Designing a minibinder against a DUF72 protein

The target is a DUF72 domain-containing protein from Carnobacteriaceae.

Target sequence: MITIGLTGWSDHETIAPDQKRKLPDYAGHFPVVELDTSFYAIPSEKNVQRWLVLTPEEFQFIPKAYGPMTTHARRPEETRSLDELFALYLKVFRPMVESNKVKAFLFQFPPLFSCVRENVDYLRKVRKLMGDLPIAVEFRHKSWFAEEFKEGTLQFLSDMHFINVVVDQPQTPDNSVPFVPV

Starting binder: MQIFSYDVWKRKRRDDDDDDDDDYIWVPVTVIVVLDDGDDEEDVKKYRREVRRYLQRKLGFNV

In silico complex, binder last:
Amino acid sequence: MITIGLTGWSDHETIAPDQKRKLPDYAGHFPVVELDTSFYAIPSEKNVQRWLVLTPEEFQFIPKAYGPMTTHARRPEETRSLDELFALYLKVFRPMVESNKVKAFLFQFPPLFSCVRENVDYLRKVRKLMGDLPIAVEFRHKSWFAEEFKEGTLQFLSDMHFINVVVDQPQTPDNSVPFVPV
Amino acid sequence: MQIFSYDVWKRKRRDDDDDDDDDYIWVPVTVIVVLDDGDDEEDVKKYRREVRRYLQRKLGFNV
Repeated sequence: MITIGLTGWSDHETIAPDQKRKLPDYAGHFPVVELDTSFYAIPSEKNVQRWLVLTPEEFQFIPKAYGPMTTHARRPEETRSLDELFALYLKVFRPMVESNKVKAFLFQFPPLFSCVRENVDYLRKVRKLMGDLPIAVEFRHKSWFAEEFKEGTLQFLSDMHFINVVVDQPQTPDNSVPFVPV
Repeated sequence: MQIFSYDVWKRKRRDDDDDDDDDYIWVPVTVIVVLDDGDDEEDVKKYRREVRRYLQRKLGFNV
């Protein structure tokens, strides 16, 4: 079965024209959403509870990991340790996990995150810190799927029970007909 | 399970303007496609076409 969603629910005016009903209206059109705002800040427990109330029982979230958890640069004021960040992130999302509304946690790594031992060791740490929760990994460096590493990368992702996110070539206005007037 | 991520482009009217002109900009929309276990290789090859039709239907353009 193919399940289709978008990133965020706020910027889709044709499906959610009312500012007060953005998430419920989105959930009437799509069964899944990638939650991107969690990349910029770990959400409050109150917001997570609200998102659960506003969506149907079968609705699924794909929460993006907070940027420092995927080796993205920290803001200077972000002084919490990596272990503290993972613990807080998991604490705030626990109600969503317990509601069976997390399809996977999305770990999108930066373009400089290449296929080297240090980064592979970090991925092992991610698996350990996340326990058996579903993790989707999105690489942006070409080395992970270069011919000399591809087989090892695929085996590693399988061994760690990581879902591979395939980043497809984006369509451009010159290269495609727009889907619909939106 | 596999997940595909890619951008499509949509038109967006400029903010704060009630004019009748055709002024708009192109903005990317990231699409997430989840393929469950048991999907075959042919479904993977067709996923972009199916996504396009689905988005046209959901975003207000009849196919």

Every structure and outcome here is a computed prediction, with no measured affinity behind it.

1. Are the binder substitutions R11->Y and L35->Y predicted to help, hurt or do neither? They hurt. Position 11 has no lasting target contact either way, and Y35 rests against target I2 just as leucine does. Binder Y54 loses its hydrogen bond to the backbone of target H29, but contacts appear elsewhere, so the cause is unclear.

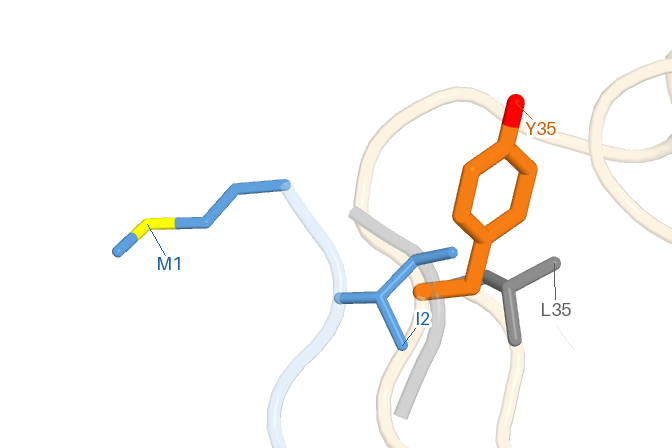
Binder L35->Y beside target M1 and I2, with the old side chain gray, the new one orange and target residues blue. Dashes in these pictures mark polar contacts in a single prediction; only those that persist from model to model count as bonds in the text.

2. Do S5->K and V34->I hurt predicted binding? No, they help, and this candidate becomes the parent. Both strand positions keep their backbone hydrogen bonds to the target. Unlike serine, K5 forms salt bridges with target E34 and E138 and lies along V165, while I34 adds packing against target T3, V32 and K103. Complementary charge and extra buried surface could each contribute.

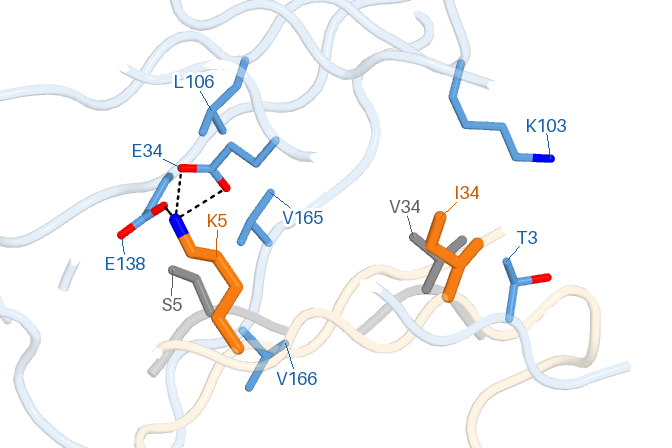
S5->K and V34->I among target T3, E34, K103, E138 and V165.

3. With D7->T and R48->K, is the candidate expected to bind more tightly or more loosely than the parent? Neither, so the parent stays. Binder position 7 only grazes the target with either side chain. K48 preserves the salt bridge from this helix position to target D168, suggesting that either positive residue serves.

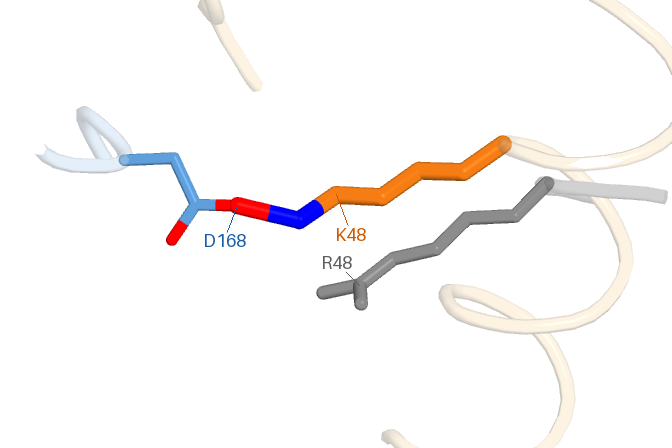
R48->K beside target D168.

4. Do I32->F and V33->M leave predicted binding better or worse? Better, and both carry forward. The pose shifts, and F32, on the binder's second strand, keeps its contacts with target G5, L6 and E34, leaves T7, and reaches V32, V33 and I62. M33 packs against target I2, which valine only brushes. Larger side chains seem to suit this mostly nonpolar surface, though the credit cannot be divided.

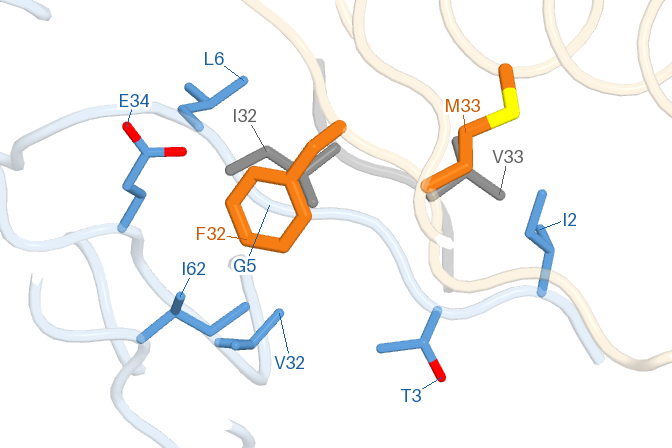
I32->F and V33->M with target I2, G5, L6, V32, E34 and I62.

5. How do V51->I and L55->I rate in the prediction? They hurt, and are dropped. In the binder's helix, I51 adds target I2 to its contact with I4, and I55 meets target I4 and F30, where leucine only skims F30. However, binder Y54 loses target F30 and binder L59 loses target H29. The new packing may come at the neighbors' expense.

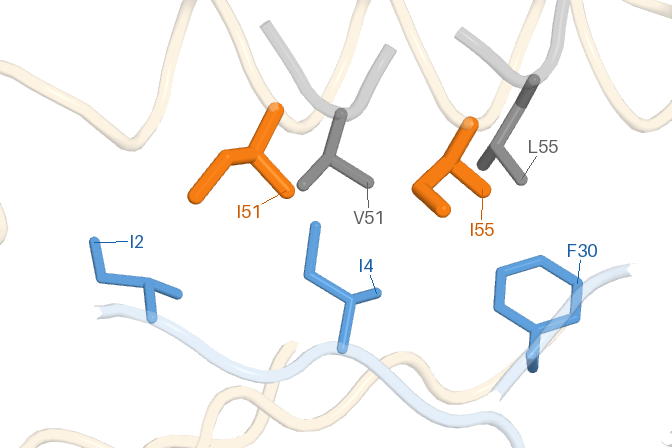
V51->I and L55->I facing target I2, I4 and F30.

6. Are K12->M and V31->W expected to weaken binding? Yes, and the parent stays. Binder position 12 is marginal to the interface either way. V31 packs against target L6, whereas tryptophan hardly reaches it, and nearby binder V29 loses L6 too. The large ring may fit poorly here.

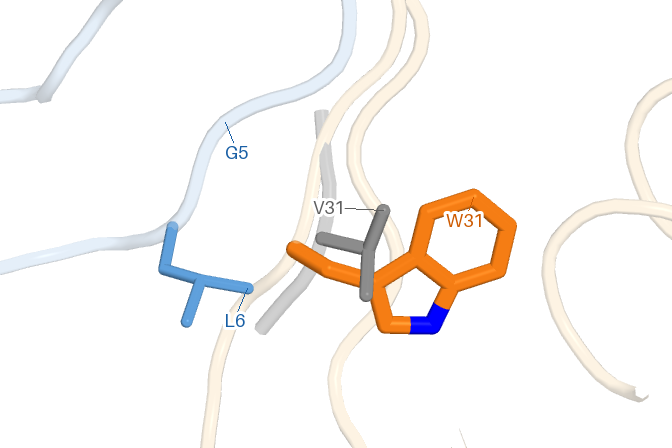
V31->W near target G5 and L6.

7. Is the candidate with I3->L and E41->H modelled as tighter or looser than the parent? Looser, so it is set aside. On the binder's first strand, L3 retains target V165 and V166 but gives up packing on I163 and a backbone hydrogen bond to N164. H41 lacks glutamate's contact with target P181. Isoleucine's branching suits strands, but either substitution could be responsible.

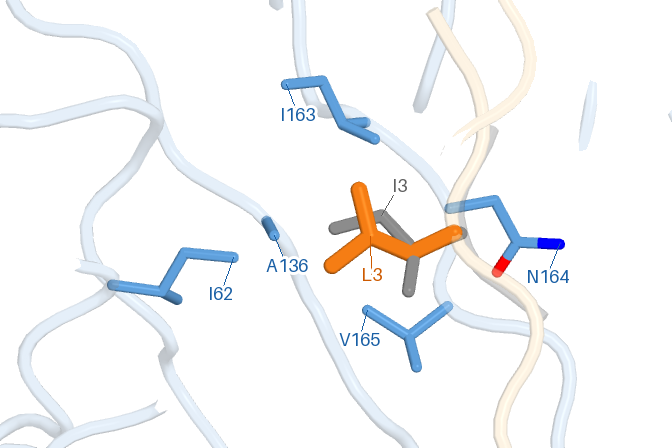
I3->L near target I163, N164 and V165.

8. Does predicted binding come out better or worse with E41->Q and L55->A? Far worse, and neither is kept. Like histidine, Q41 loses target P181, while A55 gives up leucine's light touch on target F30. Binder K10 also loses its salt bridge to target E13, as in the previous candidate. These modest changes do not fully explain so large a drop.

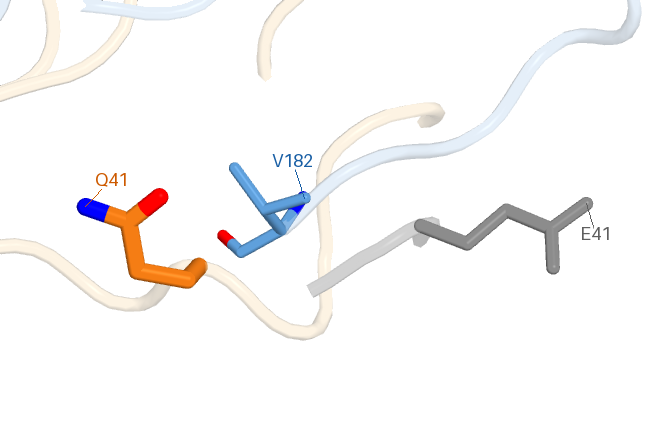
E41->Q near target V182, with the old binder laid onto the new pose.

9. What is the predicted effect of V31->L and F61->Y? They hurt badly, and the parent stays. L31 keeps target L6 and adds I4. In the binder's closing loop, F61 packs against target L6, H12, T14 and I15, and Y61 trades all of that for a hydrogen bond to H12. The hydroxyl may be unwelcome in this partly nonpolar site, although L31 could share the blame.

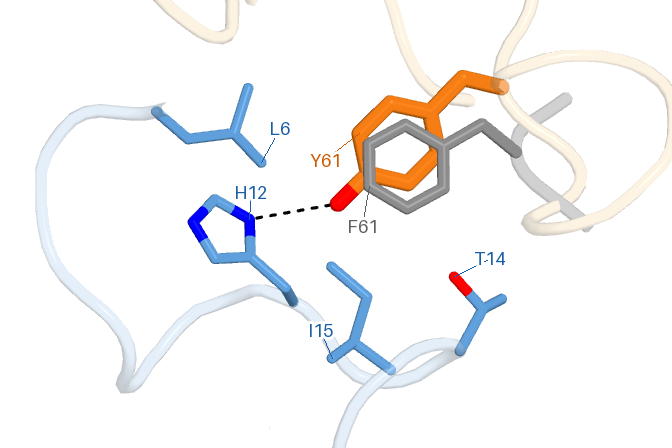
F61->Y with target L6, H12, T14 and I15.

10. Do F4->Y and R48->K harm predicted binding? No, it is essentially unchanged, and the parent stays. Y4 keeps phenylalanine's packing against target V166 and D168 and adds a hydrogen bond to D168, while K48 again holds the salt bridge. The new bond brings no evident gain, perhaps because it merely replaces one to water.

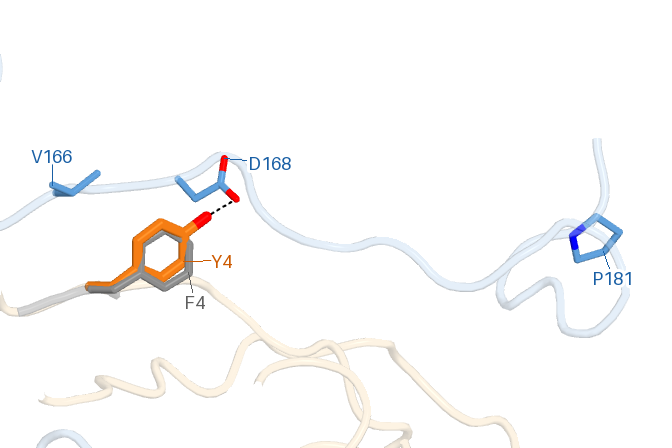
F4->Y beside target V166 and D168.

11. Should we expect a tighter or a looser binder from M1->Q and L59->I? Tighter, giving a new parent. At the binder's tip, Q1 exchanges packing against target K103 and I163 for a hydrogen bond to K103, and binder Q2 gains one to target N164. I59 keeps leucine's backbone bond to target T14 and its packing against I15, H29 and F30. Either the new bonds or a subtly better fit might account for the gain.

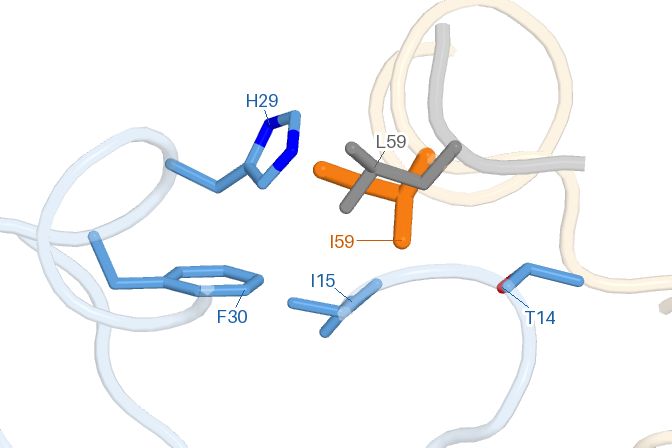
L59->I among target T14, I15, H29 and F30.

12. Is modelled binding better or worse after K12->R and V51->T? About equal, so neither carries forward. Binder position 12 still only brushes target E13. Threonine, shaped much like valine, maintains the contact with target I4, so shape may matter more than polarity at binder position 51.

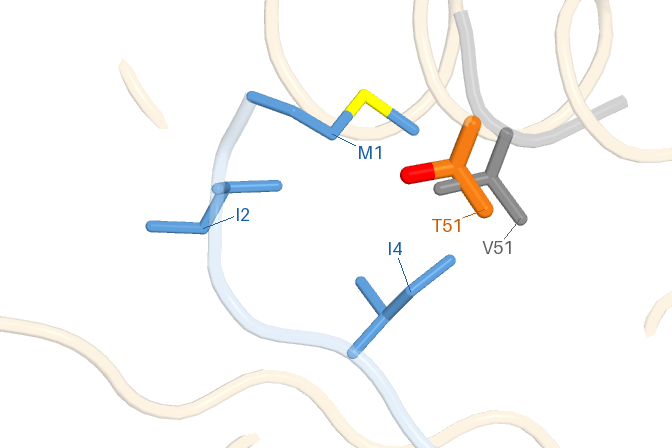
V51->T near target M1, I2 and I4.

13. Do V44->I and R52->L help or hurt in the prediction? They are neutral, and the parent stays. Neither helix position holds a stable contact with the target before or after, so the added hydrophobic surface probably has no target residue to meet.

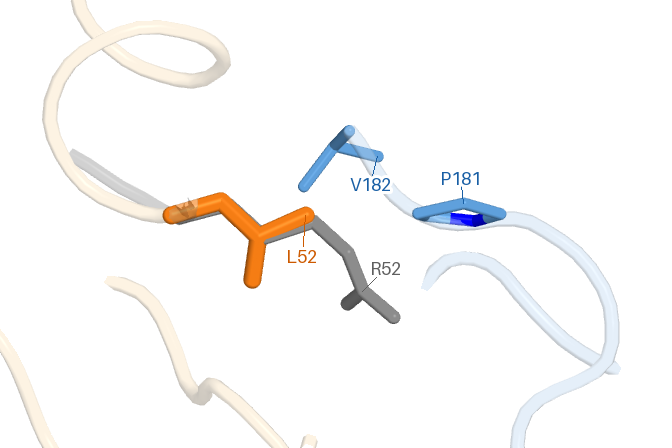
R52->L with target P181 and V182.

14. Do V31->M and R48->F cost predicted affinity? Yes, a great deal, and both are discarded. M31 adds target I4 to L6, but uncharged F48 loses the salt bridge to target D168. The pose shifts, and binder Q1 and Q2 lose their hydrogen bonds. The missing charge is a plausible cause, yet every larger residue tried at position 31 also belongs to a poorer candidate.

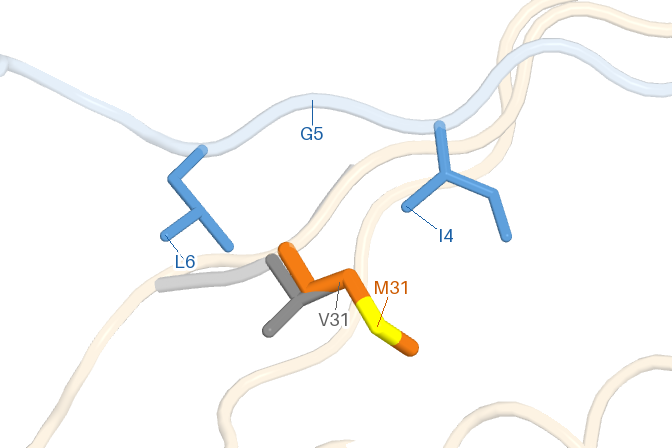
V31->M near target I4, G5 and L6.

15. Compared with the parent, do Q1->M and F4->Y give tighter or looser predicted binding? Neither, and the parent stays. M1 recovers its packing against target K103 and I163 as the hydrogen bonds from binder positions 1 and 2 disappear, and Y4 again bonds to target D168. This hints that I59 matters more than Q1 in candidate 11, although neither is tested alone.

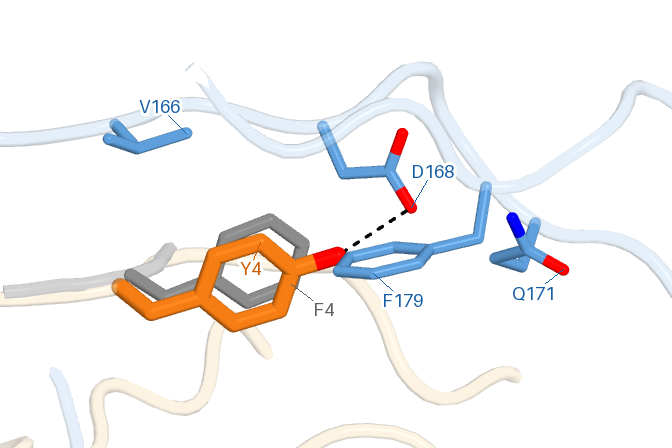
F4->Y with target V166, D168, Q171 and F179.

The best design is candidate 11, carrying M1->Q, S5->K, I32->F, V33->M, V34->I and L59->I. It is predicted to bind far better than the start, with a confidently modelled interface.

Final binder: QQIFKYDVWKRKRRDDDDDDDDDYIWVPVTVFMILDDGDDEEDVKKYRREVRRYLQRKIGFNV

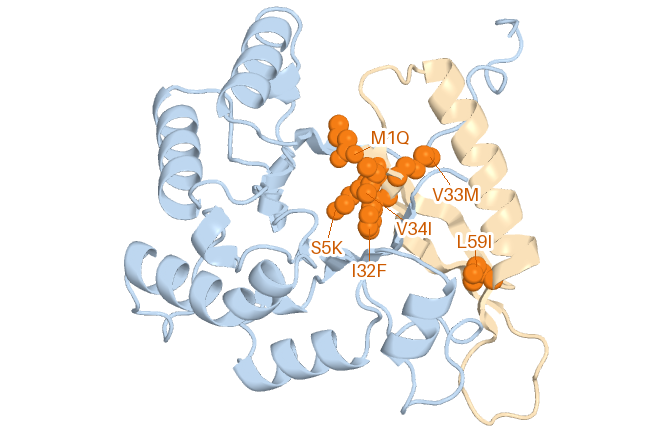
The final complex, with the target pale blue, the binder pale orange and side chains that differ from the start as orange spheres.

What does this target want? The predictions favor two binder strands making backbone hydrogen bonds, one with target N164, V166 and D168, the other with target T3 and G5. They favor lysine at binder position 5 for target E34 and E138, and either arginine or lysine at 48 for target D168. For packing, they favor branched binder I3 and I34, an aromatic ring at 4, and F32 with M33 beside it. Small binder V31 and aromatic F61 cover target L6, while binder Y54, L55 and I59 gather around target F30 and a valine-sized residue at 51 meets target I4.

Because substitutions come in pairs, the warnings are tentative. The predictions disfavor enlarging binder V31, removing the positive charge at 48, adding a hydroxyl to F61, and replacing I3, E41 or L55.